A protein surface that mixes greasy side chains with polar and charged ones poses a problem of fit. A binder has to cover the hydrocarbon without crowding it, and any polar group it takes away from water needs a new partner. Here that surface belongs to a bacterial ArsR family transcriptional regulator, and the binder is a nanobody.

The target sequence: MQLDPVIHAPVRLQIVALLAAADEAEFGFVRDQVGVSDSVLSKHASALEGAGYVEIRKGYIGKRPRTWLKLSLQGRRAYTLHVAALQTIVARSGLTLAPE

The starting nanobody: QVQLVESGGGSVQAGGSLRLSCAASGNGVLFIFMGWFRQAPGKEREGVAALLLLGNIKYYADSVKGRFTVSLDNAKNTVYLQMNSLKPEDTALYYCAALAISEGGSEDSGEIQLYWGQGTQVTVSA

Folding the sequences together gives this model.
């Protein structure tokens, strides 16, 4: 198995992992949880959207523009495969565990 | 610089309990996988229990299922191994291992590195 280079970047991995646990998350919430600036989050979210892994929804609450992020079905599948690849790397070092 | 610090080892009689801790620290890394491994004298090292920190996914060796529980304190980057109903066969040097992604020179990828603790002795007497 091979690591997904789009997902593997530390910031993007944190975004994808957060969204895997949520139905949808507001941009500011994701920014605060990952601990990055607006511009850094926007850049990585756009990269994930370009790969088809994240869906970006824009709208308003009152007059304030708001942005929500959601992991696409393709993104969830890619994340699952990425996790499996990480487990394989551990196993190749001679470390083997039985699943629960 | 990444460090893994184990604690909680010791001696106990069969049927007793111990709780191991592994505190992970390091600048510029994201910890993604932490596990407990053990090696008894004259035997090969074996996996005991592990946790994929992303999604809190837990794994156990068949020999410890139902007796051992792995858990995470995410705020402290600390993984615990609760060992109940201990048997003499559980006697071993227990190691913490962690897989971490370091920030490389490129935002599109990071290097994966495997880190080991020094080990903590668990001894279970009949």
């Amino acid at each position: 198995m091979q690591l997904d280079p789009v997902i593997h970047a530390p910031v993007r991995l944190q975004i994808v992992a957060l969204l895997a646990a949520a139905d949808e998350a507001e941009f500011g919430f994701v920014r605060d949880q990952v601990g990055v600036s607006d511009s850094v989050l926007s850049k990585h979210a756009s990269a994930l959207e370009g790969a088809g892994y994240v869906e970006i929804r824009k709208g308003y609450i009152g007059k304030r523009p708001r942005t929500w992020l959601k992991l696409s079905l393709q993104g969830r599948r890619a994340y699952t495969l990425h996790v499996a690849a990480l487990q394989t790397i551990v196993a190749r070092s001679g470390l083997t565990l039985a699943p629960e | 610089q990444v460090q893994l610090v184990e604690s909680g080892g010791g001696s106990v009689q069969a049927g007793g309990s111990l709780r191991l801790s592994c505190a992970a620290s390091g600048n510029g890394v994201l910890f993604i996988f932490m596990g407990w491994f053990r090696q008894a004298p004259g035997k090969e090292r074996e996996g005991v229990a592990a946790l994929l920190l992303l999604g809190n996914i837990k794994y156990y060796a068949d020999s410890v299922k139902g007796r051992f529980t792995v858990s995470l304190d995410n705020a402290k980057n600390t993984v615990y191994l609760q060992m109940n109903s201990l048997k003499p066969e559980d006697t071993a040097l227990y190691y913490c291992a962690a897989l971490a992604i370091s920030e490389g020179g490129s935002e599109d990828s990071g290097e994966i590195q495997l880190y080991w603790g020094q080990g903590t002795q668990v001894t279970v007497s009949a």

All structures and effects on binding here are a computer model's predictions, not measurements. Residues are numbered sequentially along each chain, not by an antibody scheme, and CDR1 to CDR3 are the nanobody's variable loops. Each variant is made from the best design so far, the parent, and compared with it.

The first variant pairs Y59I in CDR2 with G110S in CDR3 and is predicted to be deleterious. In the parent, Tyr59 hydrogen-bonds to the target's Gln87 and lies against its Leu97 and Pro99, while Gly110 makes a backbone hydrogen bond to target His8. Isoleucine lacks tyrosine's hydroxyl, but the variant cannot be placed reliably on the target, so the cause stays open.

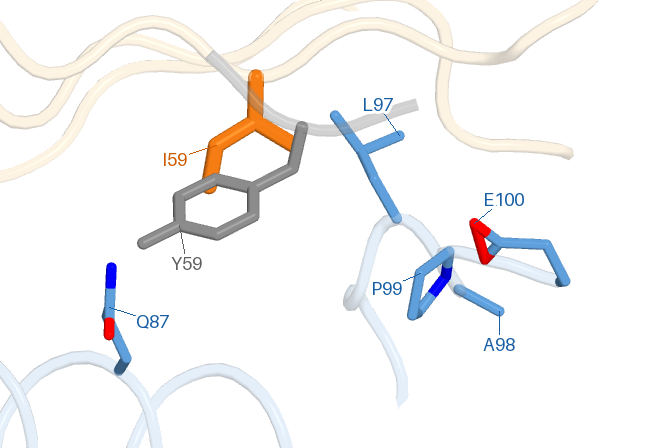
Y59I, with the old side chain in gray, the new one in orange, and target residues including Gln87, Leu97 and Pro99 in blue. The close-ups each come from a single predicted structure, whose polar contacts are dashed; the text counts only contacts that most of the models share.

L30A in CDR1 with I112L in CDR3 gives a predicted loss. The parent's Leu30 rests on target Leu13 and Gln14, and its Ile112 on target His8 and Ile89. One side chain shrinks and the other branches differently, but the modelled complex is too uncertain to show what follows.

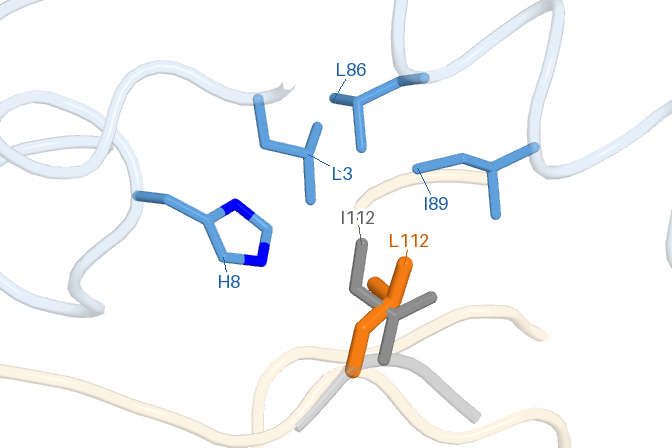
I112L beside target Leu3, His8, Leu86 and Ile89.

Combining L54S in CDR2 with G110N is predicted to be deleterious. Serine removes the hydrocarbon that meets target Leu13, and asparagine restricts a flexible backbone beside target His8. Either could matter, though no dependable binding geometry emerges.

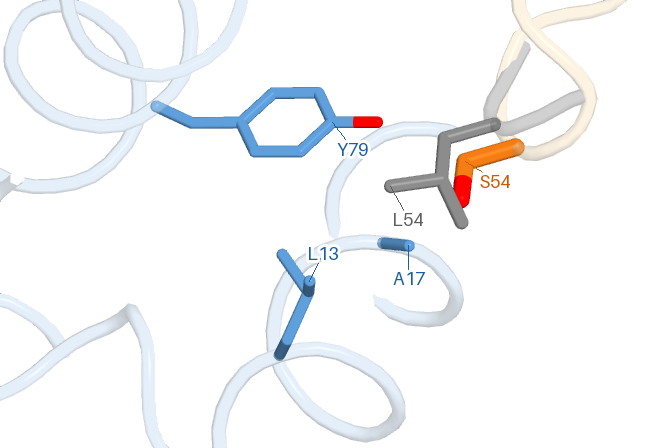
L54S, laid onto the parent's pose, near target Leu13, Ala17 and Tyr79.

L52F in CDR2 and G110F together bring a predicted gain. The binder's Leu52 only grazes target Val83 and Gln87, whereas Phe52 settles against Val83 and Leu86, suggesting that the larger ring fills spare room along this helix. Phe110 trades glycine's hydrogen bond for packing against target Ala9 and Pro10. Elsewhere, binder Leu54 reaches target Ala17 and binder Lys58 pairs backbones with target Glu100, while binder Leu99 eases off target Val90. Both mutations carry forward.

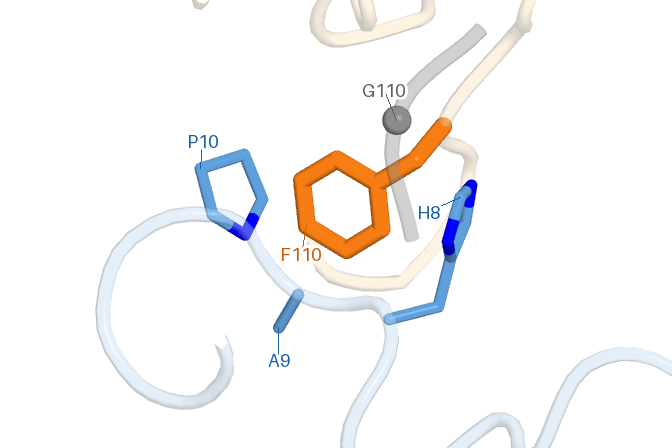
G110F next to target His8, Ala9 and Pro10.

F33W in CDR1 with I101S in CDR3 is predicted to be deleterious. Tryptophan keeps the contact with target Val90 and adds Leu95. Serine hydrogen-bonds to target His8 but gives up isoleucine's contact with Pro10, and the binder's Leu30 also leaves target Pro10 and Gln14. Uncovering that nonpolar proline may cost more than the new contacts return.

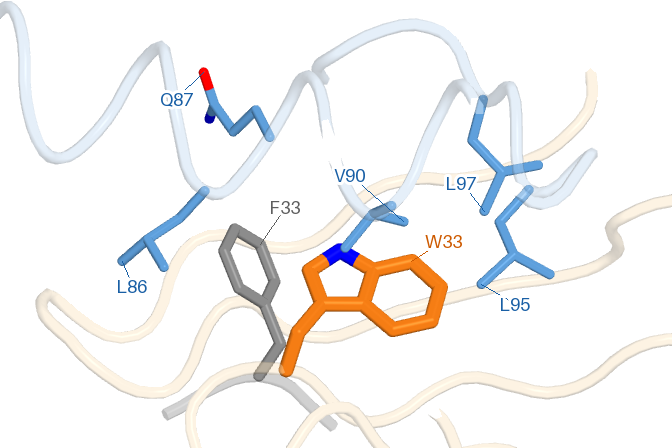
F33W among target Leu86, Val90, Leu95 and Leu97.

Two CDR3 mutations, L99T and I101L, produce a predicted loss. Threonine sits against target Val90, which leucine only brushed, and Leu101 meets target His8 and Pro10 just as isoleucine did. These local contacts do not explain the result, although farther off, the binder loses its contact with target Ala17 and its backbone bond to Glu100.

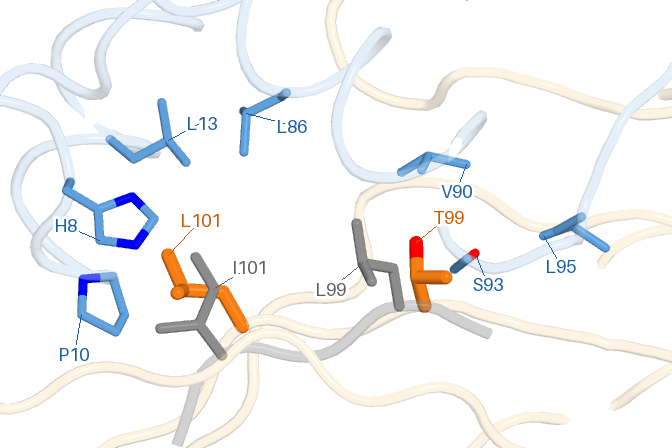
I101L and L99T with target His8, Pro10, Val90 and Leu95.

For K58R in CDR2 with I101N, the prediction is a loss. Arg58 preserves the bond to target Glu100, as suits an interaction between backbones. Asn101 stays on target Pro10 and replaces packing against His8 with hydrogen bonding, while the binder's framework residue Trp116 loses target Leu95. A buried amide must shed water, and the new bonds may not repay that cost.

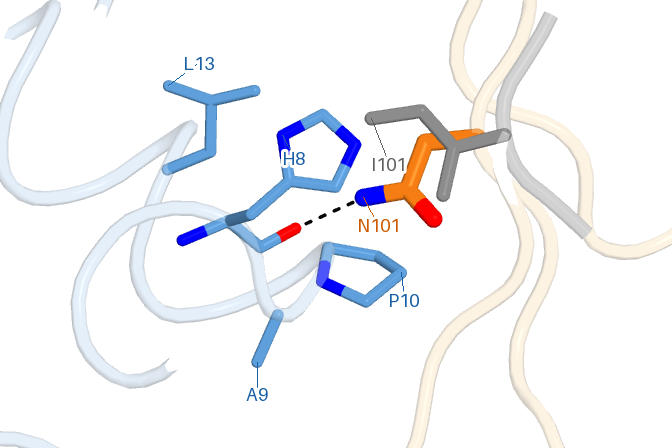
I101N facing target His8, Ala9, Pro10 and Leu13.

F33L together with I101L is predicted to be deleterious. In the parent, Phe33 covers target Val90, and Ile101 covers target His8 and Pro10. Removing the aromatic ring could loosen the packing, but the variant has no trustworthy placement against which to check that idea.

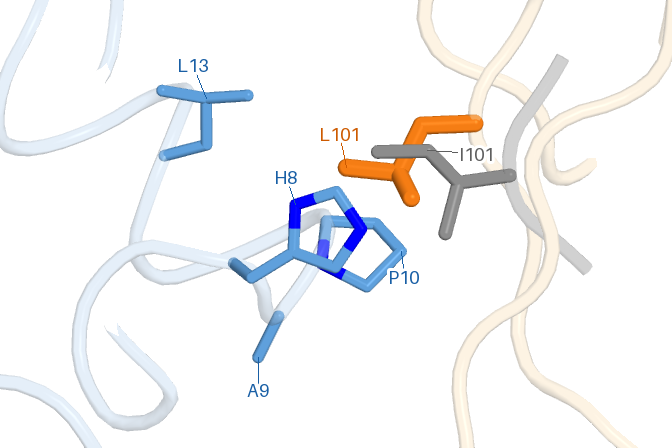
I101L near target His8, Ala9, Pro10 and Leu13.

L30V with the CDR3 mutation D108Y comes out as a predicted loss. Valine retains leucine's contacts with target Pro10 and Gln14. Tyrosine, like the aspartate before it, only skims target Arg12, but offers no complementary charge. That may contribute, as may the lost hydrogen bond from binder Tyr59 to target Gln87, despite extra packing by the binder's Phe52 and Leu99.

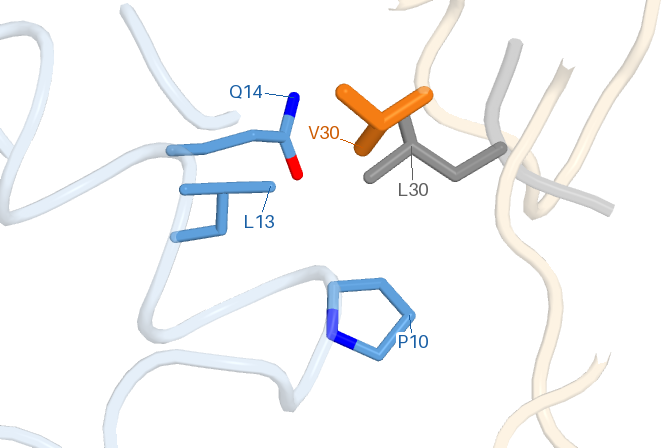
L30V beside target Pro10, Leu13 and Gln14.

The pair L30W and Y59K is predicted to be deleterious. Trp30 shifts from target Pro10 to Leu13 while keeping Gln14. Lys59 still touches target Leu97 but loses tyrosine's contacts with Gln87, Ala98 and Pro99, and the neighboring backbone bond to target Glu100 disappears. A flexible, charged chain is plausibly a poor substitute for a flat ring on this largely nonpolar stretch.

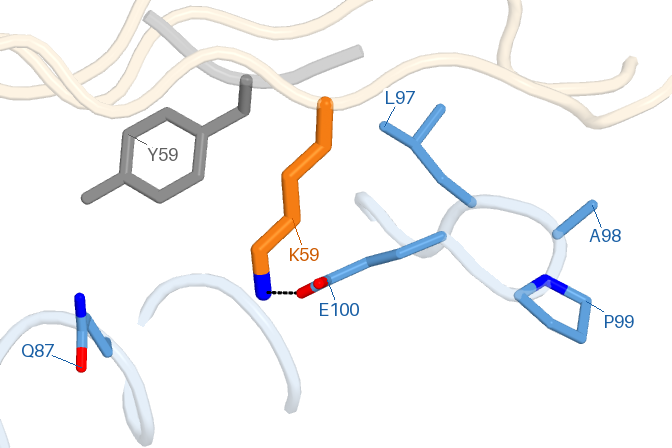
Y59K with target Gln87 and the stretch from Leu97 to Glu100.

I112L and L114I, both in CDR3, are predicted to be neutral. Leu112 keeps target His8 and Ile89 and exchanges Leu3 for Leu86. Ile114 gives up only glancing contact with target Ser93 and Leu95. Much the same nonpolar surface seems to stay covered, and the parent is retained.

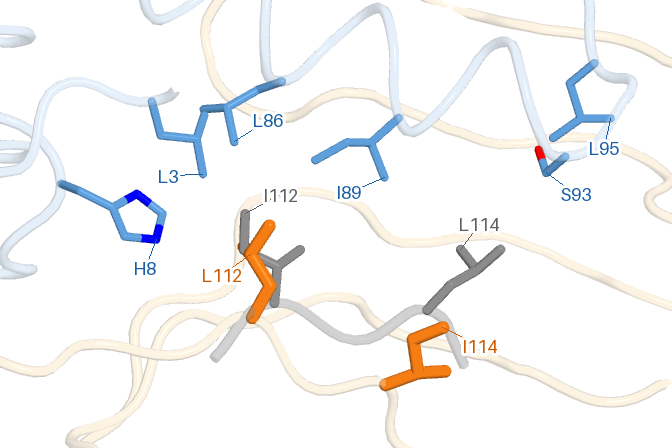
I112L and L114I near target His8, Leu86, Ile89 and Leu95.

S102V in CDR3 with the reversion F110G is predicted to be beneficial. The local contacts hardly explain it: Val102 just brushes target Pro10 where serine made no steady contact, and Gly110 gives up the ring's packing on target Ala9 and Pro10. Elsewhere, however, binder Phe52 spreads onto target Gln87 and Val90, and binder Leu99 regains Val90, although several contacts lapse, including binder Tyr59's hydrogen bond. The nanobody may sit better along that helix. This variant becomes the parent, and it suggests that Phe110 was not essential to the earlier gain.

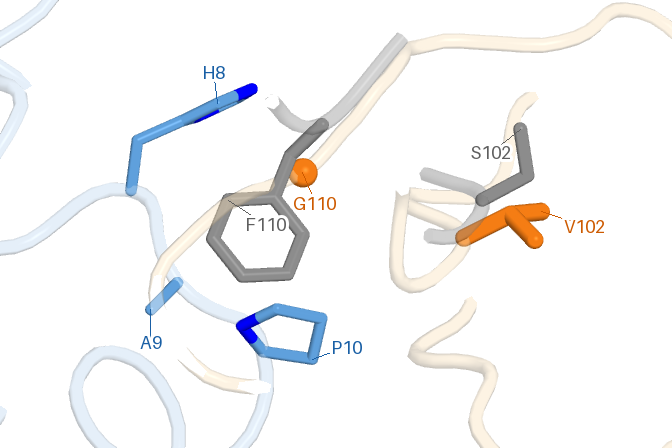
F110G and S102V beside target His8, Ala9 and Pro10.

F52I with G110L gives a large predicted loss. The parent's Phe52 spans target Val83, Leu86, Gln87 and Val90, a reach that isoleucine is unlikely to match. Leucine also adds bulk where Gly110 lightly meets target His8 and Pro10. With no reliable model of the complex, neither mutation can be singled out.

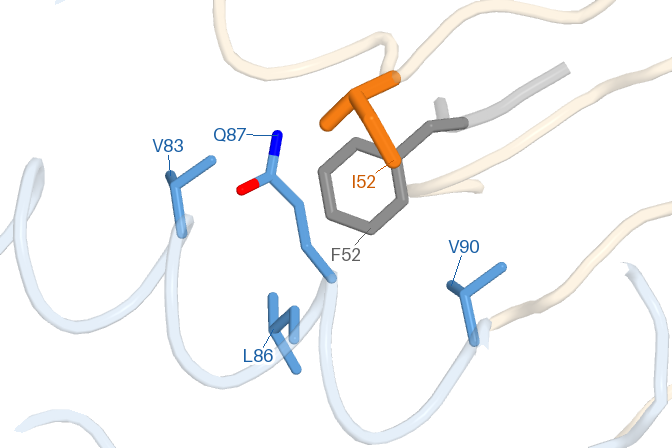
F52I facing target Val83, Leu86, Gln87 and Val90.

Y59F plus E107Y in CDR3 is predicted to be deleterious. Phe59 keeps target Leu97 and Pro99 but drops Ala98. The parent's Glu107 lies against target Lys43 and His44 and forms a salt bridge with the lysine, whereas Tyr107 finds no lasting partner. Losing that charge pair is a likely contributor, along with thinner coverage of target Leu95.

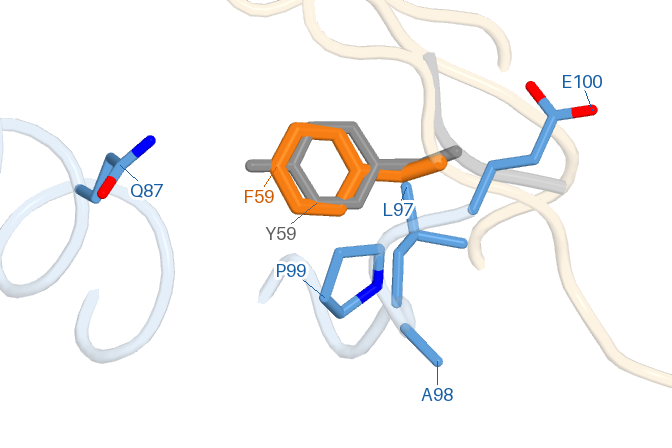
Y59F near target Gln87, Leu97, Ala98 and Pro99.

L54M and I112L add up to a predicted loss. Methionine holds target Leu13 and extends to Ala17, while Leu112 keeps target His8 but exchanges Ile89 for Leu3 and Leu86. The cost may lie farther away, since binder Phe52 leaves target Val90, and the binder's Leu99 and Trp116 both leave target Leu95.

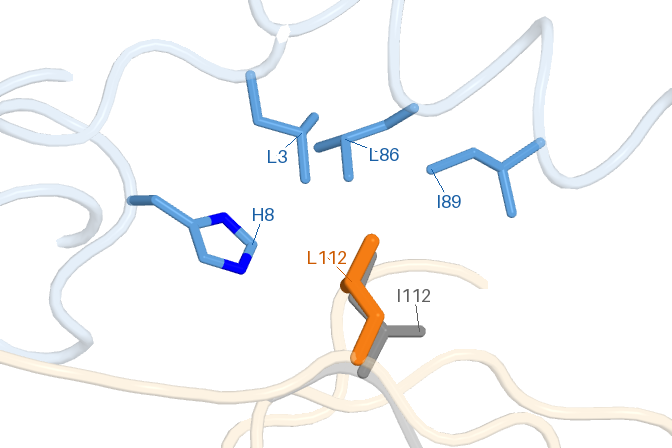
I112L among target Leu3, His8, Leu86 and Ile89.

L30A combined with I101L yields a large predicted gain. Alanine, small as it is, maintains the contacts with target Leu13 and Gln14. Leu101 adds target Ala9 and Leu13 to the His8 and Pro10 that isoleucine covered, and binder Gly110 forms a backbone-to-backbone hydrogen bond with His8. Each mutation has already appeared in a deleterious pair on an earlier parent, so context seems to matter. Perhaps trimming binder position 30 makes room for Leu101 on the same patch. Both enter the parent.

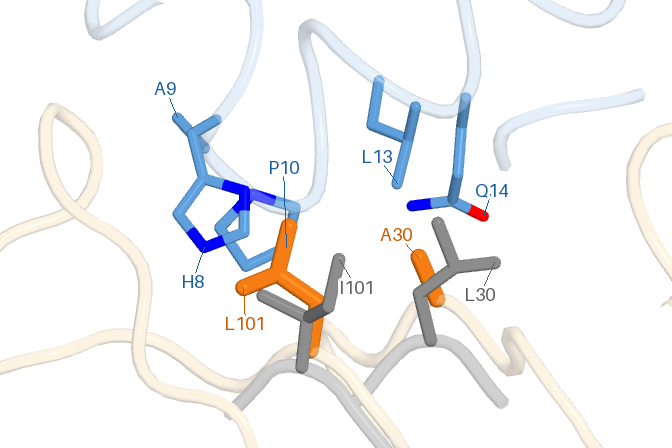
I101L and L30A with target His8, Ala9, Pro10, Leu13 and Gln14.

G55T in CDR2 with L114Y is predicted to be neutral. Threonine comes just within reach of target Val83 and Gln87, where glycine had no steady contact, and tyrosine adds target Ser93 to the existing Leu95 contact. These additions may be offset as binder Leu54 leaves target Leu13 and binder Leu99 leaves target Leu95. The parent stays.

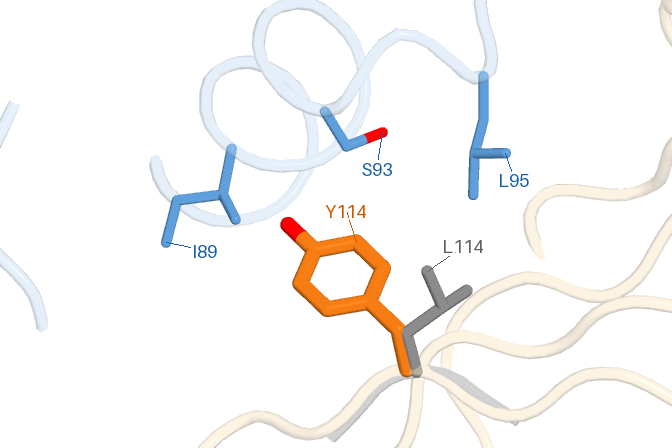
L114Y beside target Ile89, Ser93 and Leu95.

Pairing G55T with E103P in CDR3 leaves predicted binding about unchanged. Thr55 again skims target Val83 and Gln87, and binder Leu54 again loses target Leu13. Proline rests on target Pro10 as glutamate did, suggesting that this contact does not need a charge. Neither mutation is kept.

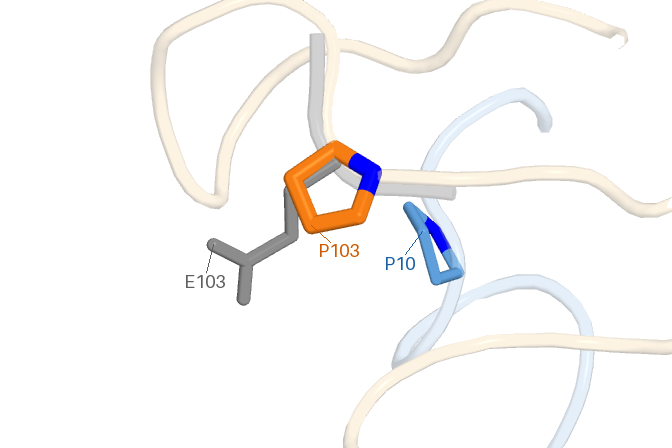
E103P next to target Pro10.

A30N with L54Y is predicted to be strongly deleterious. Asparagine hydrogen-bonds to the backbone of target Pro10 but abandons alanine's packing on Leu13 and Gln14. Tyrosine keeps target Leu13 and adds Ala17. A polar amide and a bulky ring may disturb the close fit around Leu13, though their effects cannot be separated.

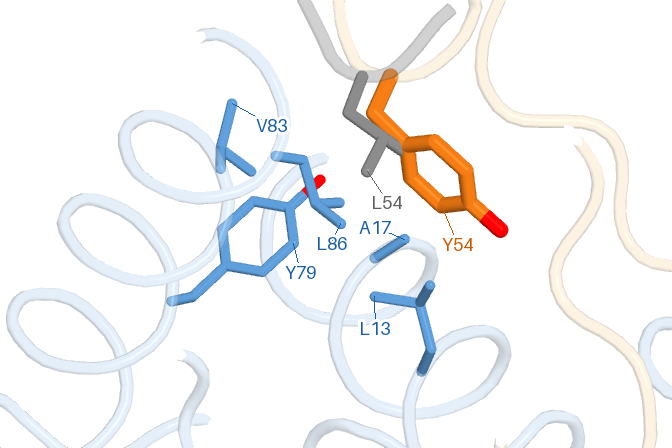
L54Y among target Leu13, Ala17, Tyr79, Val83 and Leu86.

The best design overall carries L30A, L52F, I101L and S102V. It has a confidently modelled interface and represents a large predicted gain over the start.

Its sequence: QVQLVESGGGSVQAGGSLRLSCAASGNGVAFIFMGWFRQAPGKEREGVAALFLLGNIKYYADSVKGRFTVSLDNAKNTVYLQMNSLKPEDTALYYCAALALVEGGSEDSGEIQLYWGQGTQVTVSA

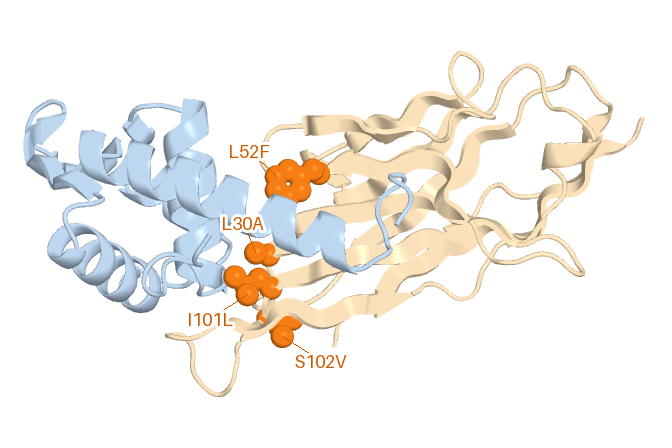
The final complex, with the target in pale blue, the binder in pale orange, and side chains that differ from the start as orange spheres.

The predictions favor a binder that fits nonpolar side chains onto two patches of this target. One runs from target Val83 to Leu97. It is best served by phenylalanine at binder position 52, supported by the binder's aromatic Phe33, Phe37, Tyr59 and Trp116 and its aliphatic Ile32 and Leu99. The other runs from target His8 to Gln14, where the favored binder combination is a small Ala30 with Leu101, flanked by Leu54 and Ile112. The favored polar contacts are the backbone bond from binder Gly110 to target His8, and the salt bridges that the binder's acidic Glu107 and Asp108 make with the target's basic Lys43 and Arg12 patch.

The predictions disfavor variants that put polar side chains at binder positions 30 or 101, remove the rings at 33, 52 or 59, or replace the acids at 107 or 108, while the changes tried at 55, 103 and 114 appear tolerated. Because the mutations come in pairs, these preferences are inferences. Together they favor neighboring side chains sized to fit each other over extra bulk, or over a hydrogen bond bought at the expense of packing.